# A minibinder against a Segniliparus TNT domain-containing protein

## The starting design

The starting design is a 63-residue helical minibinder, set against a TNT domain-containing protein from Segniliparus.

Target: MTEPVAQLNSIPAGEEFDHFGPETGRWLYPKGVSFASRSLPPESLVEPYQTYTATGEPFLPGWGLEESRAVPWFGQPGGGVQYLIVAPPGELPCVESLVLMGVLEPGSWK

Starting binder: SRLYEAFKKVMNERFGIDDEKARRLYNKFRKEHGENGIKIAIRQAETRDDVEAMLKYLEKLLQ

The predicted pose of the binder on its target:
Amino acid sequence: MTEPVAQLNSIPAGEEFDHFGPETGRWLYPKGVSFASRSLPPESLVEPYQTYTATGEPFLPGWGLEESRAVPWFGQPGGGVQYLIVAPPGELPCVESLVLMGVLEPGSWK
Amino acid sequence: SRLYEAFKKVMNERFGIDDEKARRLYNKFRKEHGENGIKIAIRQAETRDDVEAMLKYLEKLLQ
């Protein structure tokens, strides 16, 4: 594991992310990072693709993003920045939760 | 070691990979990615939704 990133109270407003797959997924990527750098199976390309923008709203206590760089997998080079959604026990650490919390909003800002 | 035990647990529980195969995979991952890379690989393996694709790839590495 890379060193844990210090937990932030919020993501700077306007920061953009994306995701392949349903909003029950637990991983986010910087918007537009190359597919190969994510070390995802090629099958992910047929999944729904969605972008998100950080609103600047603070995370609830115990929530946050854990930053790392993807390890090579599926014959892909990896090395891209990735964020795992983390949450307190009993919560659902997924994209949908961050949208409902108001931390992220679907789509790009102007 | 604690790192190997964590890796093995994910291999056994998520992928149905036995201890001997888990050891072989661990050694390959350690050699290729180092200890820090294995920690990230464990996080990816335990949290990603693409289980079938991951298993297929892991089985390929064991060939």

Every structure and outcome here comes from prediction, and no binding has been measured.

The binder's helix 3 lies across the target's W27, E66, S68, V71 and L84. The following loop reaches target residues R38 to P41, while helices 2 and 4 flank the target's P72–W73–F74 loop. Each step applies swaps to the baseline, the best design so far.

## Helices 3 and 4

The first step is Y57V, replacing a helix 4 tyrosine that rests against the target's W73 and F74. It is predicted to destabilize the complex. The variant has no reliable placement, perhaps because valine is too short to cover those rings and less suited to a helix.

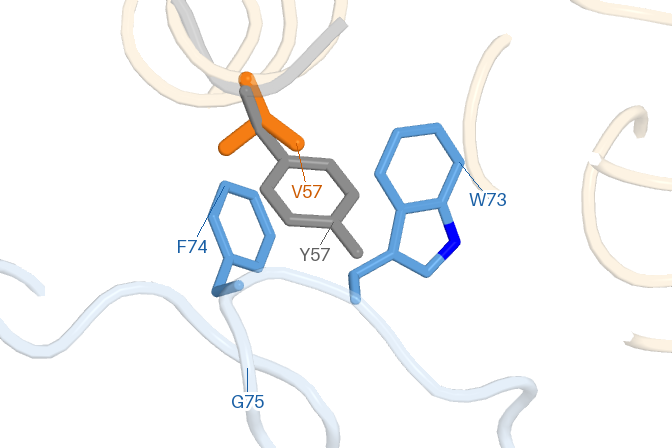
Y57V near target W73, F74 and G75, with the old side chain gray, the new one orange and target residues blue. These views use one predicted model apiece and draw its polar contacts as dashes; some don't hold up in repeat predictions, and the text doesn't count them.

Next come G37A, Q44R and Y57F. Binder G37 grazes target V71, Y57 meets W73 and F74, and Q44 lies against W27 while hydrogen-bonding to Q82 and the V71 backbone. The trio underperforms in silico. Its docking is uncertain, and although arginine may be too long for the glutamine's site, no single swap can be blamed.

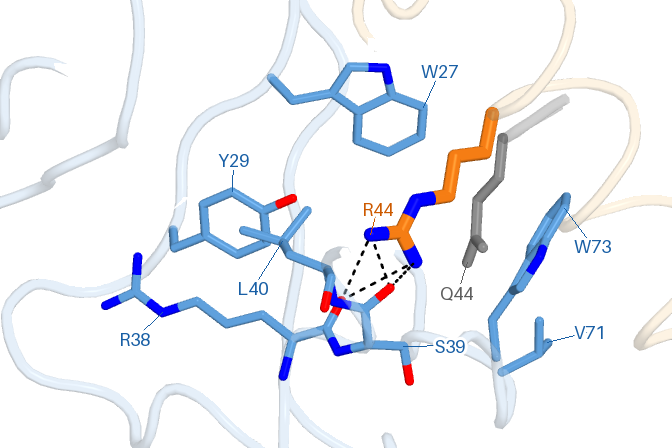
Q44R among target residues including W27, V71 and W73.

L58N changes a helix 4 leucine that only brushes target W73. The result is a predicted loss, with no dependable binding mode. So faint a contact explains little; the leucine may instead support the binder's fold.

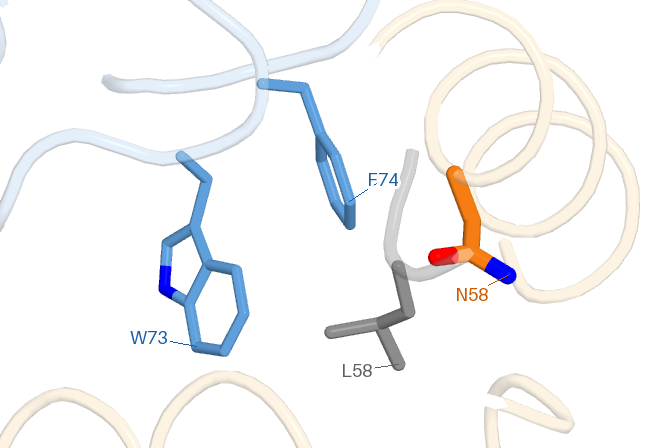
L58N beside target W73 and F74.

## The periphery

N36R alters a helix 3 position with no lasting target contact. The swap is predicted to be tolerated, ranking about level, and the baseline stays. Arginine finds no steady partner either.

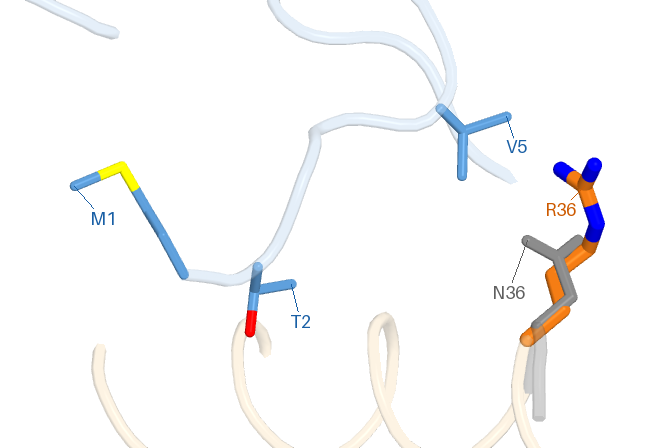
N36R near target M1, T2 and V5.

D18S falls in a binder loop clear of the target. The prediction is essentially unchanged, so D18 remains. Serine is equally out of reach, which probably explains the indifference.

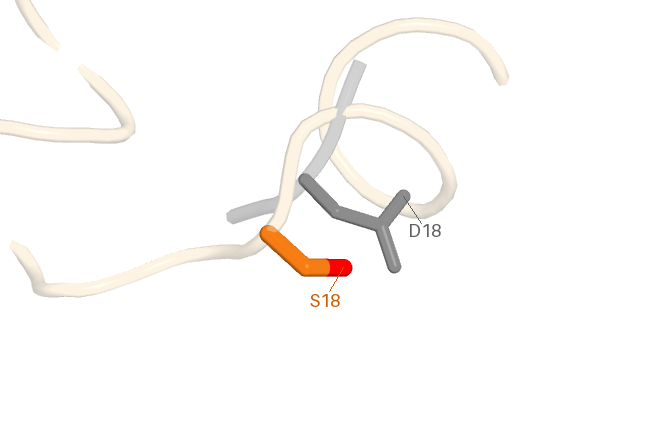
D18S, with no target residue close enough to draw.

## Helix 3 and the following loop

K39L, Q44S and D49T go in together. Binder K39 touches target M1, Q44 bonds to V71 and Q82, and D49 skims G25. A large predicted loss follows, and the binder no longer settles convincingly. Serine may fall short of the glutamine's partners, though the other swaps could contribute.

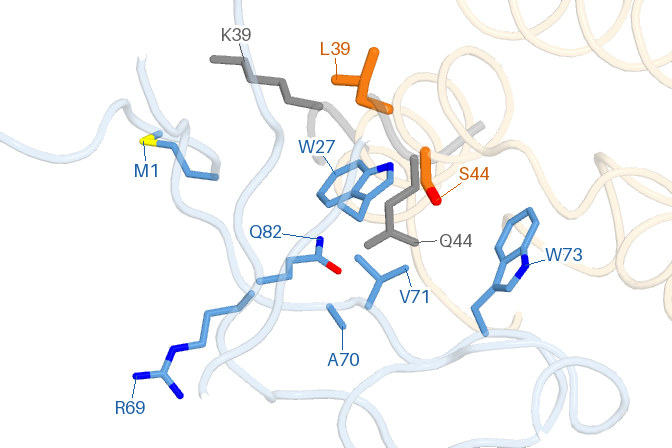
Q44S and K39L with target residues including M1, W27, V71 and Q82.

The next step combines I40D, R43W and R48E. Binder I40 sits against target S68 and V71, and R43 forms a salt bridge with E66. R48 lies along W27 and L40, hydrogen-bonding to the R38 and S39 backbone. This set is predicted to be damaging, and its placement is unresolved. Plausibly it costs a nonpolar contact, a charge pair and backbone bonds at once.

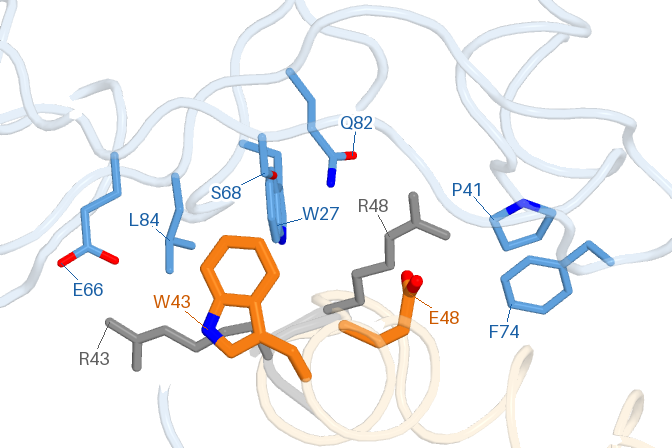
R48E and R43W with target residues including W27, P41 and E66.

G37R, I40V and Q44E change the binder's glycine near target V71, the isoleucine against S68 and V71, and the glutamine bonded to V71 and Q82. The variant underperforms badly in silico. No trustworthy pose emerges. Arginine could crowd a space that held only glycine, but the swaps cannot be separated.

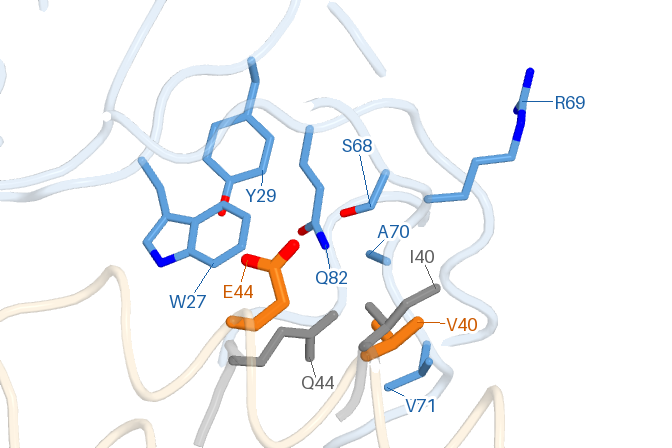
Q44E and I40V near target W27, S68, V71 and Q82, with the variant superimposed on the earlier design's pose.

## Around target P41 and the W73 loop

A53E replaces a helix 4 alanine that touches target P41. It is predicted to stabilize the complex and becomes the baseline. The glutamate reaches target P41, E43 and F74, and binder H33 now also meets V71. Added contact from the longer side chain seems to outweigh the like charge of target E43.

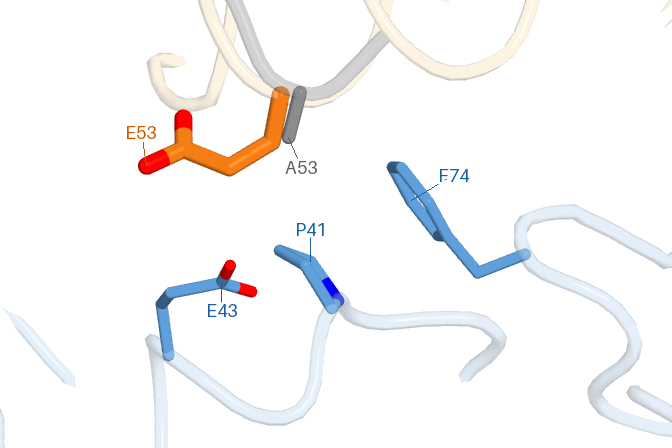
A53E beside target P41, E43 and F74.

A45L enlarges a helix 3 alanine in contact with target W73. This is a predicted loss. Leucine still touches W73, but binder H33 leaves V71 and R48 loses its bond to the target's R38 backbone. In these surroundings, the extra bulk may nudge the binder aside.

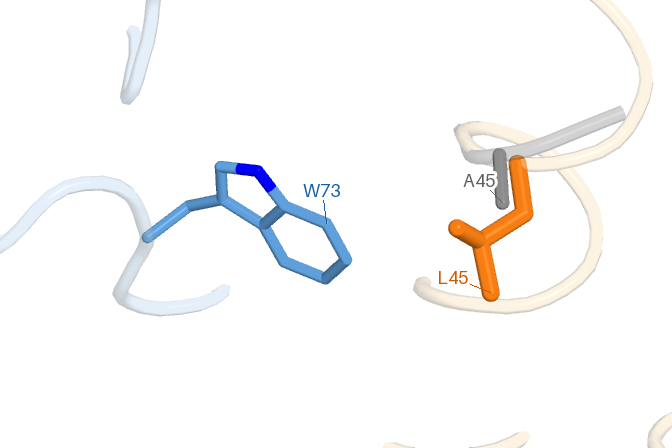
A45L beside target W73.

F29L trims a helix 2 phenylalanine that leans on target W73. The swap is predicted to destabilize the complex. Leucine makes no steady target contact, binder H33 slips from V71, and R48 lets go of target R38 and L40. The smaller side chain probably leaves a gap here.

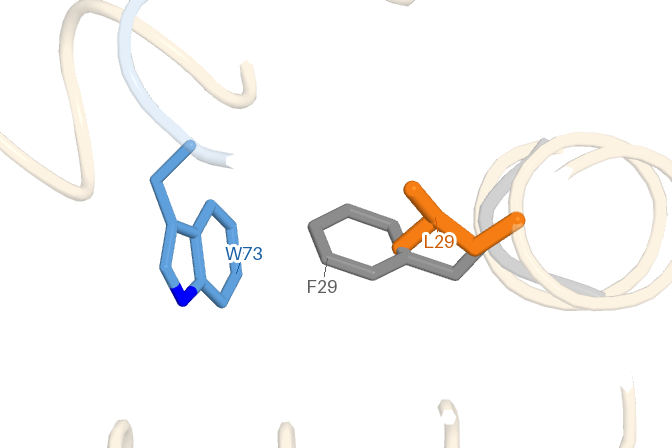
F29L beside target W73.

F29L is then combined with H33M and Q44E. In the baseline, F29 meets target W73, H33 touches V71 and P72, and Q44 contacts W27, V71 and Q82. The combination outperforms by a wide margin in silico, and all three swaps carry forward.

Binder L29 now reaches W73, and M33 spans V71, P72 and W73. E44 keeps the glutamine's contacts and adds a hydrogen bond to W73, whose ring NH suits a carboxylate. Binder A41 gains contact with W73 as A45 loses it, and R48 releases target R38 and L40. The binder appears to reseat around the tryptophan. Since F29L alone was a loss and Q44E appeared in a losing set, the benefit likely depends on context, and no one swap earns the credit.

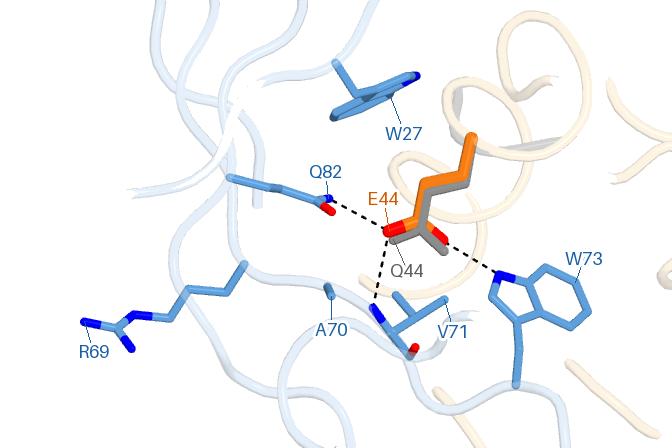
Q44E among target residues including W27, V71, W73 and Q82.

L29Y puts a ring in place of the binder leucine against target W73. It is predicted to be severely damaging. Tyrosine hardly reaches W73, although binder N36 gains contact with target M1 and Y57 bonds to the G75 backbone. Phenylalanine suited the earlier arrangement, so the hydroxyl or the changed neighbors may be responsible.

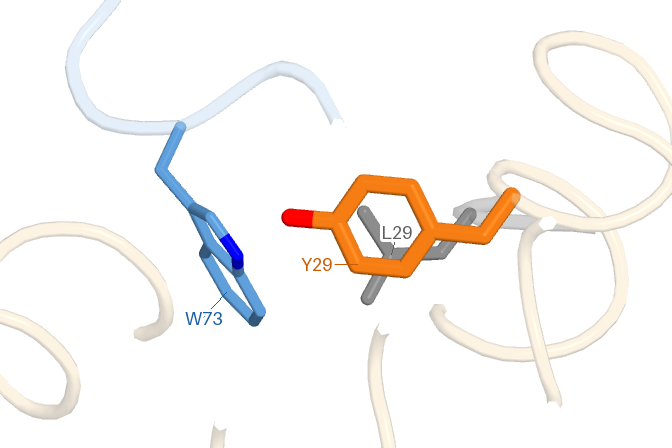
L29Y beside target W73.

## The W27 patch and its edges

I40L, T47Y and D50G arrive together. Binder I40 contacts target S68 and V71, T47 nestles against R26 and L84 while hydrogen-bonding to W27, and D50 touches P41 and F74. The outcome is a steep predicted loss, with no credible docking. Tyrosine may overfill the threonine's site and glycine may loosen the loop, but neither is tested alone.

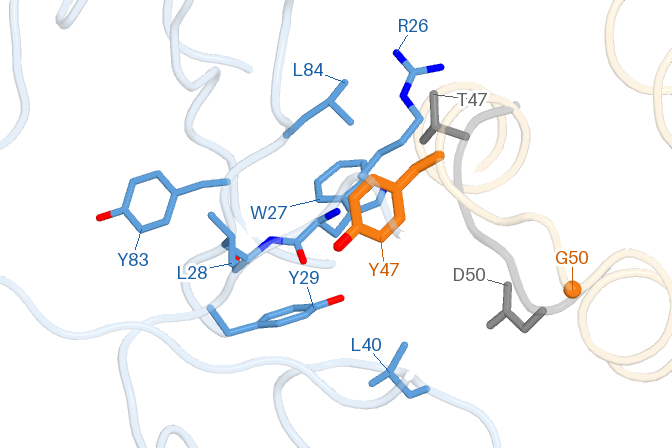
T47Y and D50G near target R26, W27, L40 and L84, with the variant superimposed on the earlier design's pose.

## Helix 3 against W73

A41W replaces a binder alanine that touches target W73. The swap is predicted to destabilize the complex sharply. The new ring meets V71 and W73, and binder T47, Y57 and L58 add contacts. However, M33 leaves target P72 and E44 loses its bond to W73, suggesting that the bulk disturbs a close fit.

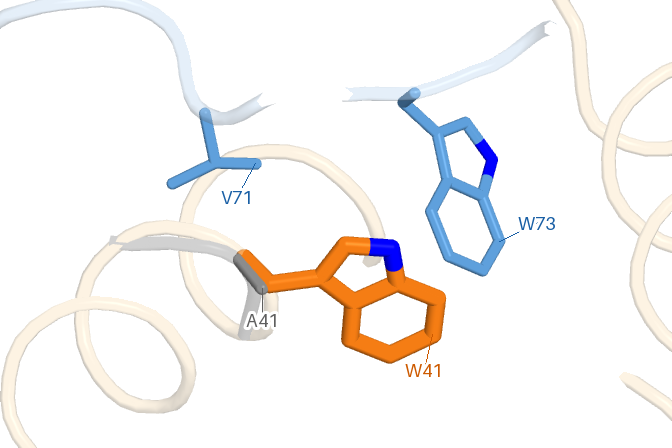
A41W beside target V71 and W73.

A45L is tried on the current baseline, where the alanine has no steady target contact. It is predicted to be advantageous and is kept. Leucine reaches target W73 with no other contacts changing. The swaps at 29, 33 and 44 have probably opened room that was missing earlier.

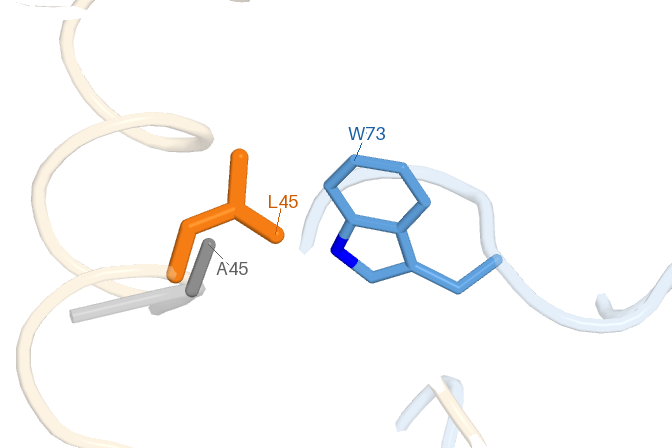
A45L next to target W73.

## What this target wants

The best design carries F29L, H33M, Q44E, A45L and A53E. It far outperforms the start in silico, with a confidently predicted interface.

Final binder: SRLYEAFKKVMNERFGIDDEKARRLYNKLRKEMGENGIKIAIRELETRDDVEEMLKYLEKLLQ

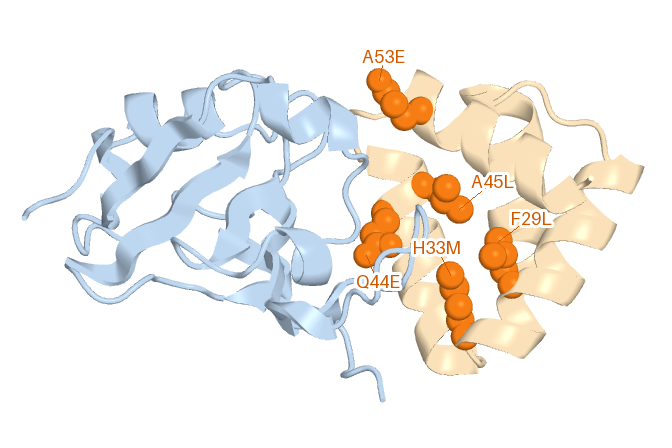
The final complex, with the target pale blue, the binder pale orange and side chains that differ from the start as orange spheres.

The predictions favor a fitted nonpolar cradle for target W73, formed by binder L29, M33, L45, M54 and aromatic Y57, with a small residue at 41. They favor glutamate at 44 in this setting, hydrogen-bonding to target V71, W73 and Q82, and the longer reach of glutamate at 53 toward P41 and F74.

The other anchors were changed only in groups, so their individual importance is less certain. Binder I40 supplies nonpolar contact with target V71, R43 a positive charge for E66, T47 a compact hydrogen-bonding partner for W27, and R48 a long side chain reaching the S39 backbone.

The predictions disfavor tryptophan at 41, tyrosine at 29, valine at 57 and asparagine at 58. Around target W73, they favor choosing side chains together, since the same leucine can help or hurt depending on its neighbors.